The target is an OmpH family outer membrane protein from Acidisoma, or possibly one domain of it.

Target sequence: MRYLSRSMVAVAAALILSPGAVYAQTSQGWFVPNQGGQSSAKHGTAAPSHTARRAVAMPDMGPAIPVAPASDPKAEAAAQAQASAPIPTLPTLMKESPPPAPIIGVIGVPDVLQASTAAQAVQKEIEARRAALTAEVKKEQDMWRRVQAALADPNAHYTQDDLRKRELALQQRIGNSQLAFRNNEARIQAAAQVSLGQIERTLIAVIRQVSTSRGMNLVLHRAQVALNMNEFDITTEVTKQLNQVLPSVTVPPDSAFSKVTAAAMQAQQQADQGQGPIGQ

Starting binder sequence: SLSDSEIKSEIIDGLMDIDVELMEIKQKLYDFLGNNPNASPGITAIVEKLIDKIKELMQEVLDAIEAVFDA

The predicted pose of the binder on its target:
Amino acid sequence: MRYLSRSMVAVAAALILSPGAVYAQTSQGWFVPNQGGQSSAKHGTAAPSHTARRAVAMPDMGPAIPVAPASDPKAEAAAQAQASAPIPTLPTLMKESPPPAPIIGVIGVPDVLQASTAAQAVQKEIEARRAALTAEVKKEQDMWRRVQAALADPNAHYTQDDLRKRELALQQRIGNSQLAFRNNEARIQAAAQVSLGQIERTLIAVIRQVSTSRGMNLVLHRAQVALNMNEFDITTEVTKQLNQVLPSVTVPPDSAFSKVTAAAMQAQQQADQGQGPIGQ
Amino acid sequence: SLSDSEIKSEIIDGLMDIDVELMEIKQKLYDFLGNNPNASPGITAIVEKLIDKIKELMQEVLDAIEAVFDA
Repeated sequence: MRYLSRSMVAVAAALILSPGAVYAQTSQGWFVPNQGGQSSAKHGTAAPSHTARRAVAMPDMGPAIPVAPASDPKAEAAAQAQASAPIPTLPTLMKESPPPAPIIGVIGVPDVLQASTAAQAVQKEIEARRAALTAEVKKEQDMWRRVQAALADPNAHYTQDDLRKRELALQQRIGNSQLAFRNNEARIQAAAQVSLGQIERTLIAVIRQVSTSRGMNLVLHRAQVALNMNEFDITTEVTKQLNQVLPSVTVPPDSAFSKVTAAAMQAQQQADQGQGPIGQ
Repeated sequence: SLSDSEIKSEIIDGLMDIDVELMEIKQKLYDFLGNNPNASPGITAIVEKLIDKIKELMQEVLDAIEAVFDA
């Protein structure tokens, strides 16, 4: 929930905009610049791995990186002409049937999730698993400290070969353990995602059920509404129904995710954000 | 006087302490996000950036530990 609360909010927002009885498909993200423009936030090419170059800048290092592209008066003139271009001739469209009269609902999905007993139980379980992982890390590090201190003991009479062999074994254990801890954190995250996915699917069904029972044919996010009348808002009813039909969910054990690794999780997240590791 | 082995041991011990503290801070930031799903998008974005920076710092700590062993 902690790392996933933003993803869960974003997924719930997509649920309002996705196919189904409770959402309008066409316009909320497009005609309301609802700050969805963050979809391009990962276009950053900021990988200047060469900060050392600024520290050692010398005369005659070659030409500086241009502050601006070379002037192109032909491109500038074409852009100015395009900015003044007339609107294309529009075809005449046949008059079509209007959509039905709207019967509007308003929902605050973040408030539903905060009050969901299933979501609270998932969050509590995930917090417990992360605390247990942290305790395991501390226990392992205490063992490393004891081994390191024994190897550093001036009264120990290790041969040079024995000392190097033991130091190598400790280094390998530290590296392997840190990899295992990162993979276990990724597995906890995967378990949270599965559990939250079940809550999400149920929430969609509840929103559809409540909106249909009230004859609503358009449901809006509360955040997209400047003024809201209580008669439009279904948040409390959706919360009540969600807690009745899904009071809890099972968070799968980490053993269900033995194939999940931190590297695979990071690659999946980059691919979902449009930044795949291959070809990028 | 301290030997090279004793110096390495003290440096690694300090780096381990830093690693644990970074992990505990990361855990608290995850807990904040999970307990506050209705936090503003601006606050949520700042916390997520902080988590990402902590992950980077933890990798740098691990790299430093390896470098100490190799010295």

Every structure and binding outcome described here is a computational prediction, not a measurement.

The starting binder is the first baseline. Its E6 rests against target A152, while its E48 has no steady target contact. Claim: a variant with E to D at both positions 6 and 48 binds about as well as the baseline. True or false?

Result: False; it is predicted to bind worse, and no reliable pose emerges. The shorter D may lose reach, but neither replacement can be blamed individually.

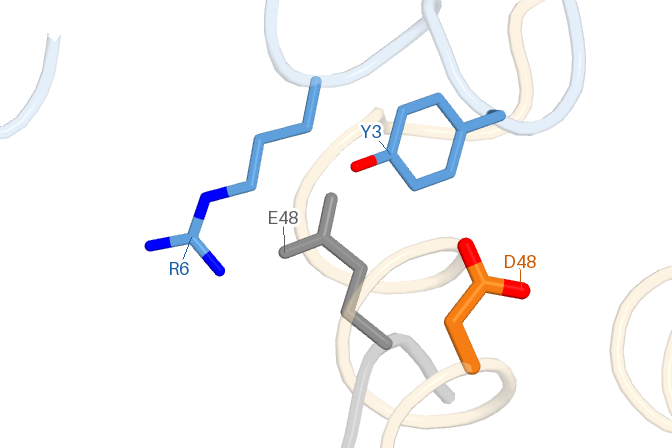
E to D at position 48, overlaid on the baseline pose near target Y3 and R6, with the old side chain gray, the new one orange and target residues blue. Each close-up shows one of several predicted models, with close polar atoms joined by dashes; the description keeps to bonds found in a majority of the models.

Binder K26, in helix 1, forms a salt bridge with target E185. Is K to R at position 26 a favorable change?

Result: No, the prediction is unfavorable. The variant cannot be placed confidently on the target. Since R keeps the positive charge, the shape or flexibility of K may matter too.

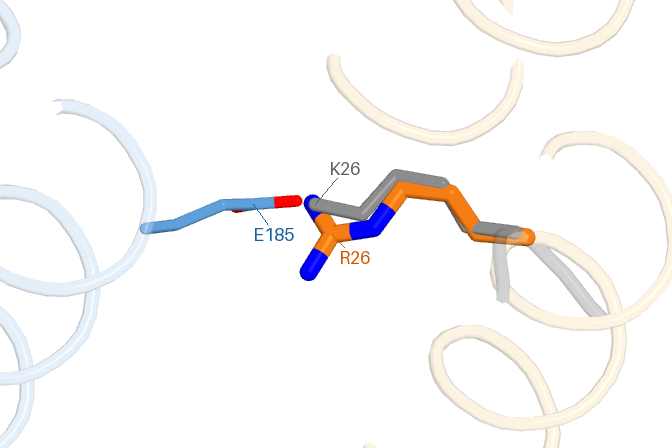
K to R at position 26, overlaid on the baseline pose beside target E185.

In the binder's loop, N38 lies against target P110 and hydrogen-bonds to Q114. True or false: N to L at position 38 would favor binding.

Result: False; it is predicted to disfavor binding, and the pose becomes uncertain. The nonpolar side chain of L cannot form hydrogen bonds, a likely drawback at this site.

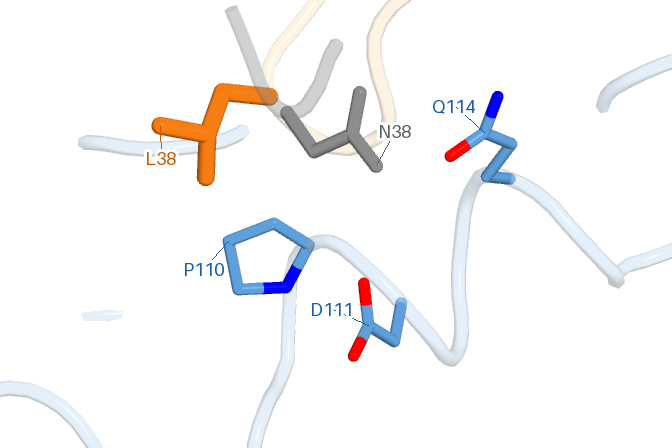
N to L at position 38, overlaid on the baseline pose near target P110, D111 and Q114.

Binder L62, in helix 2, packs against target Q178. What consequence does L to W at position 62 have?

Result: Predicted binding becomes much stronger, and this variant is the new baseline. W62 touches both I174 and Q178 of the target, and in the shifted pose binder N35 gains a backbone hydrogen bond with target Q114. The broad ring probably covers more of the target helix than L can.

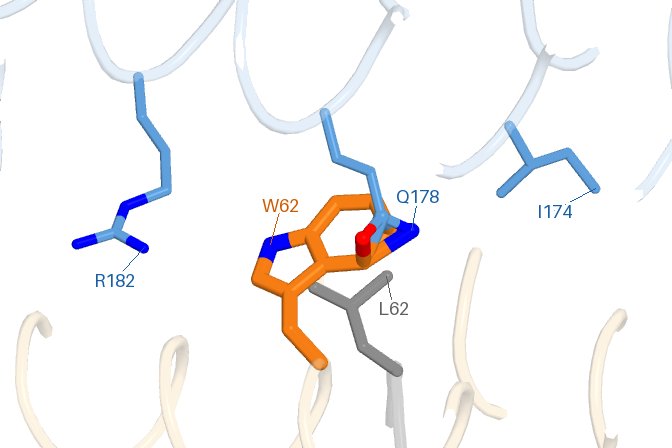
L to W at position 62, with target I174, Q178 and R182.

Binder I12 now only grazes target Q148. What is the binding outcome of I to L at position 12?

Result: A predicted improvement, which is carried forward. L12 packs against Q148, and the pose adjusts so that binder I25 meets target V9 and binder W62 meets target R182. L branches farther from the backbone than I, which may suit both the helix and the reach to Q148.

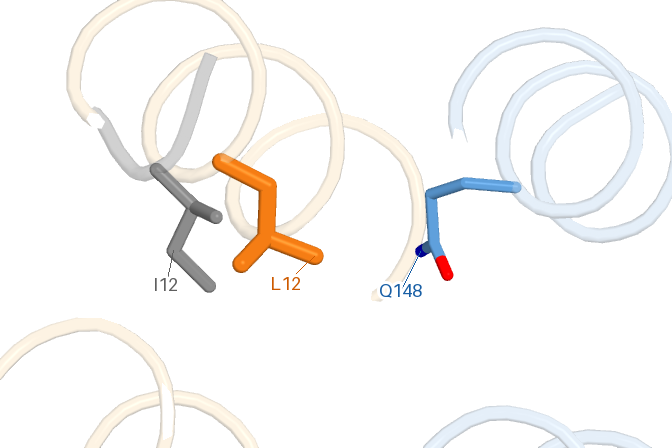
I to L at position 12, with target Q148.

Binder I25 leans on target V9. Does I to M at position 25 undermine what the baseline does well?

Result: No, it keeps pace in the prediction, and the baseline stays. M25 has no lasting target contact, while a shift brings binder F69 against target E167. The V9 contact may be dispensable, or the new one may offset its loss.

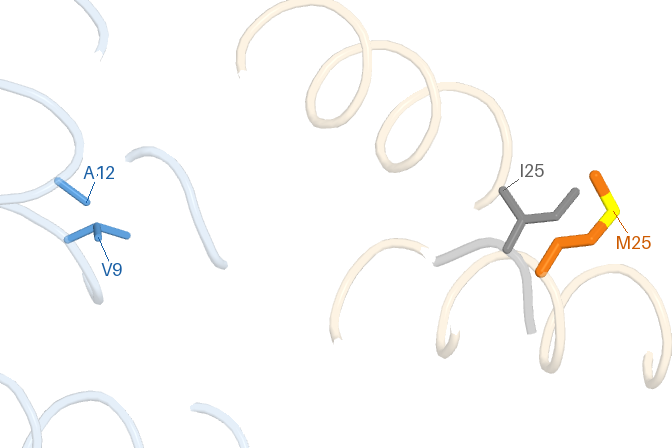
I to M at position 25, with target V9 and A12.

Binder G34, near the end of helix 1, lightly brushes target Q123. Claim: the variant with G to S at position 34 and the baseline bind about equally. True or false?

Result: False; the variant is predicted to bind far worse. S34 hydrogen-bonds to target Q123 and E127, and binder W62 reaches target F181. However, the shifted binder loses the contacts of M23 and Q27 with target T134, and of I25 with target V9. Accommodating a side chain here seems to unseat the middle of the helix.

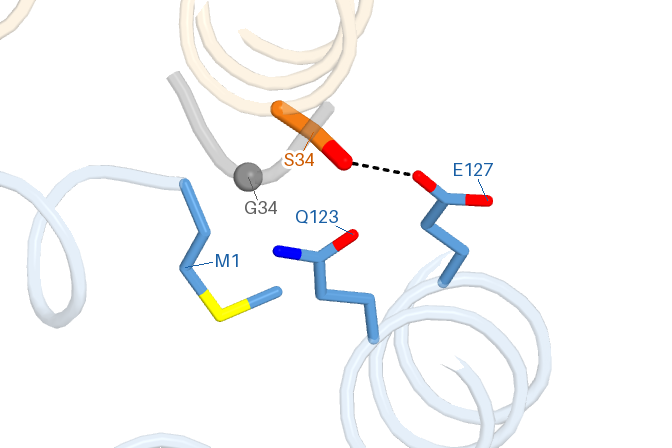
G to S at position 34, with target M1, Q123 and E127.

Binder L50, in helix 2, touches target I16. Is L to T at position 50 a favorable change?

Result: It is predicted to be neutral and is not kept. The pose moves and the smaller, more polar T50 finds no steady partner, suggesting that the I16 contact contributes little.

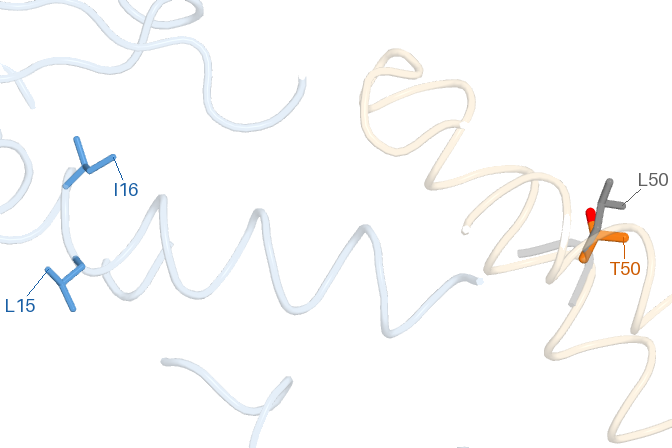
L to T at position 50, with target L15 and I16.

In the current baseline, binder N38 sits against target P110 and Q114 and hydrogen-bonds to D111. True or false: N to D at position 38 would favor binding.

Result: False; modelled binding is weaker. D38 puts a negative charge beside target D111, and binder I25 loses target V9. Repulsion probably takes the place of a hydrogen bond. Like L, the D side chain lacks the hydrogen-bond donor that N supplies.

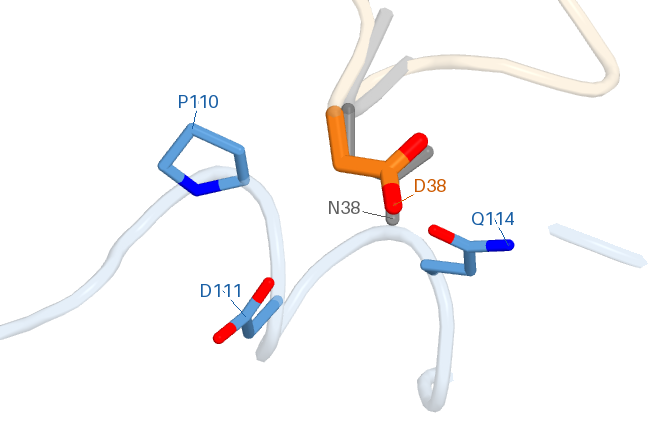
N to D at position 38, with target P110, D111 and Q114.

Binder N35 hydrogen-bonds to target E127 and makes a backbone hydrogen bond with target Q114. What consequence does N to Y at position 35 have?

Result: Predicted binding becomes much weaker. With no dependable pose, contacts cannot explain the drop, though a bulky ring may fit poorly where the helix meets the loop.

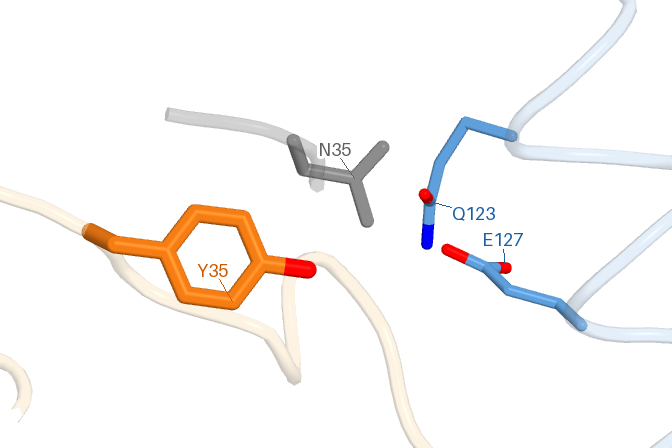
N to Y at position 35, overlaid on the baseline pose near target Q123 and E127.

P37, in the binder's loop, nestles against target L113 and Q114. What is the binding outcome of P to M at position 37?

Result: A large predicted reduction, with the binder's placement left unresolved. The ring of P restricts the backbone, so flexible M may fail to hold the loop in shape.

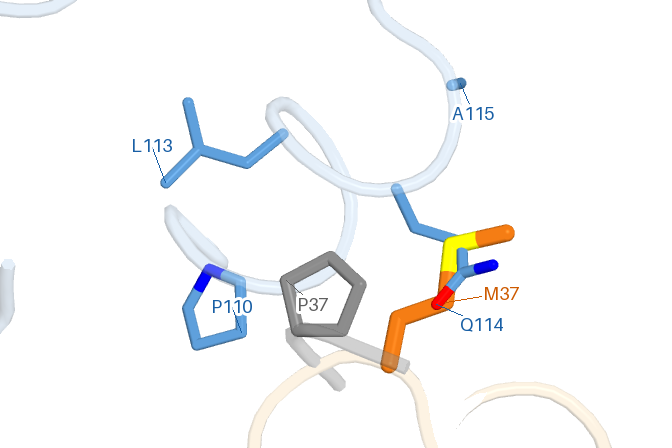
P to M at position 37, overlaid on the baseline pose near target P110, L113, Q114 and A115.

Binder M23 packs against target T134 and V137. Does M to G at position 23 undermine what the baseline does well?

Result: Yes, predicted binding falls sharply. G23 makes no steady contact, and the pose shifts. Binder Q27 loses target T134, binder I25 loses target V9, and binder N38 trades packing for a hydrogen bond at target Q114. Binder W62 gains contacts with target Q178 and F181, apparently too little to compensate. G likely leaves a gap in the interface and loosens the helix.

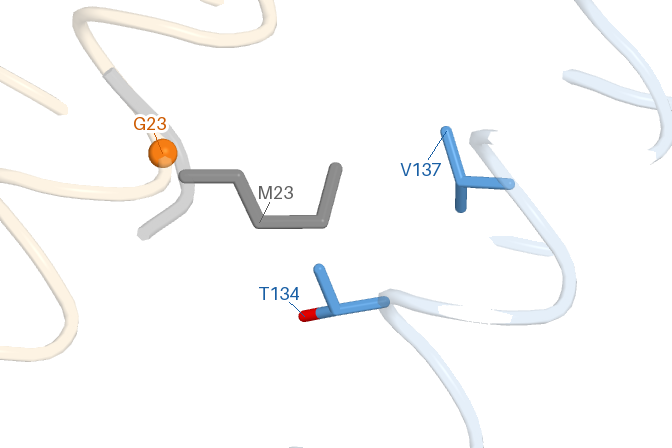
M to G at position 23, with target T134 and V137.

Binder K26 pairs with target E185, and binder N35 bonds to target Q114 and E127. Claim: combining K to A at position 26 with N to H at position 35 leaves binding about equal to the baseline. True or false?

Result: False; the variant is expected to bind worse. A26 loses the salt bridge, while H35 bonds to and packs against E127 but loses Q114. The pose moves, parting binder I25 from target V9 and binder Q27 from target T134. Either replacement, or both, could be responsible.

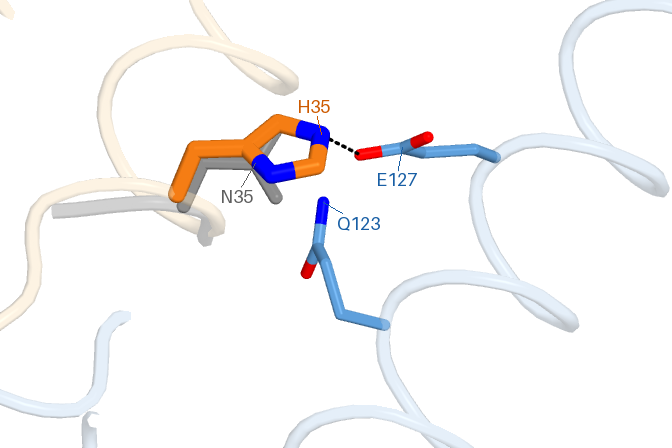
N to H at position 35, with target Q123 and E127.

Binder Y30 rests on target R130, and binder E66 scarcely reaches target Q171. Is Y to W at position 30, together with E to D at position 66, a favorable change?

Result: Yes, the prediction is favorable, and both replacements enter the baseline. W30 spans target R130 and Q189, and D66 hydrogen-bonds to Q171. In the adjusted pose, binder M16 gains a backbone hydrogen bond with target Q141 and binder F69 meets target E167, while binder I25 leaves target V9. The larger ring and shorter acid may each help, but their effects are not separated.

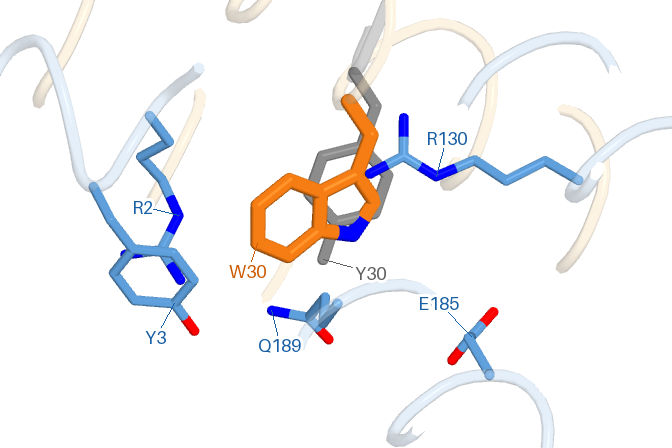
Y to W at position 30, with target R2, Y3, R130, E185 and Q189.

Binder E48 has no regular target partner, whereas binder W62 lies against target Q178 and R182. True or false: E to W at position 48, together with W to L at position 62, would favor binding.

Result: False; the pair is predicted to disfavor binding. W48 finds no steady contact, and L62 retains only Q178. As the pose shifts, binder D70 gains a hydrogen bond to target Q171, but binder D31 loses its salt bridge with target R130. Losing W62 is the likelier cause, given its earlier effect alone.

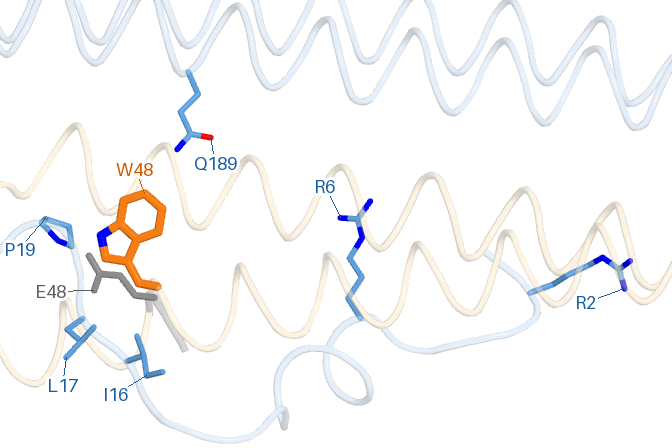
E to W at position 48, with target R2, R6, I16, L17, P19 and Q189.

The best design overall carries I to L at position 12, Y to W at position 30, L to W at position 62 and E to D at position 66. It is predicted to bind far better than the start, with a confidently modelled interface.

Final binder sequence: SLSDSEIKSEILDGLMDIDVELMEIKQKLWDFLGNNPNASPGITAIVEKLIDKIKELMQEVWDAIDAVFDA

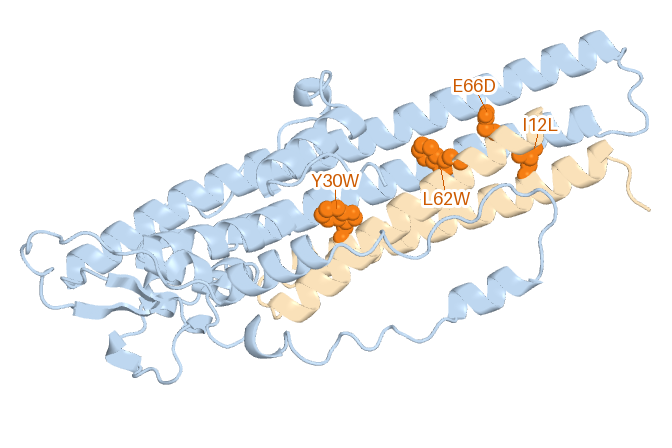
The final complex, with the target pale blue, the binder pale orange and side chains that differ from the start as orange spheres.

Against this target, the predictions favor substantial side chains laid along its helices. The clearest cases are binder W62 against target Q178 and R182, and binder M23 against target L133 and V137. L is preferred to I at position 12, and W30 and D66 are supported as a pair. Binder M16 and F69 add packing, though neither is varied.

Around this packing, the predictions favor complementary charges: binder K26 faces target E185, and the untested binder D13, D17 and E24 pair with target R145 or K138. At the end of helix 1 and in the loop, they favor tiny G34, rigid P37, and the compact, neutral amides N35 and N38.

They disfavor added bulk at binder position 34 or 35, flexible M at 37, a nonpolar or acidic residue at 38, and removal of the side chain at 23. Positions 25 and 50 appear more tolerant. A new hydrogen bond is no guarantee of better predicted binding when established contacts are lost elsewhere.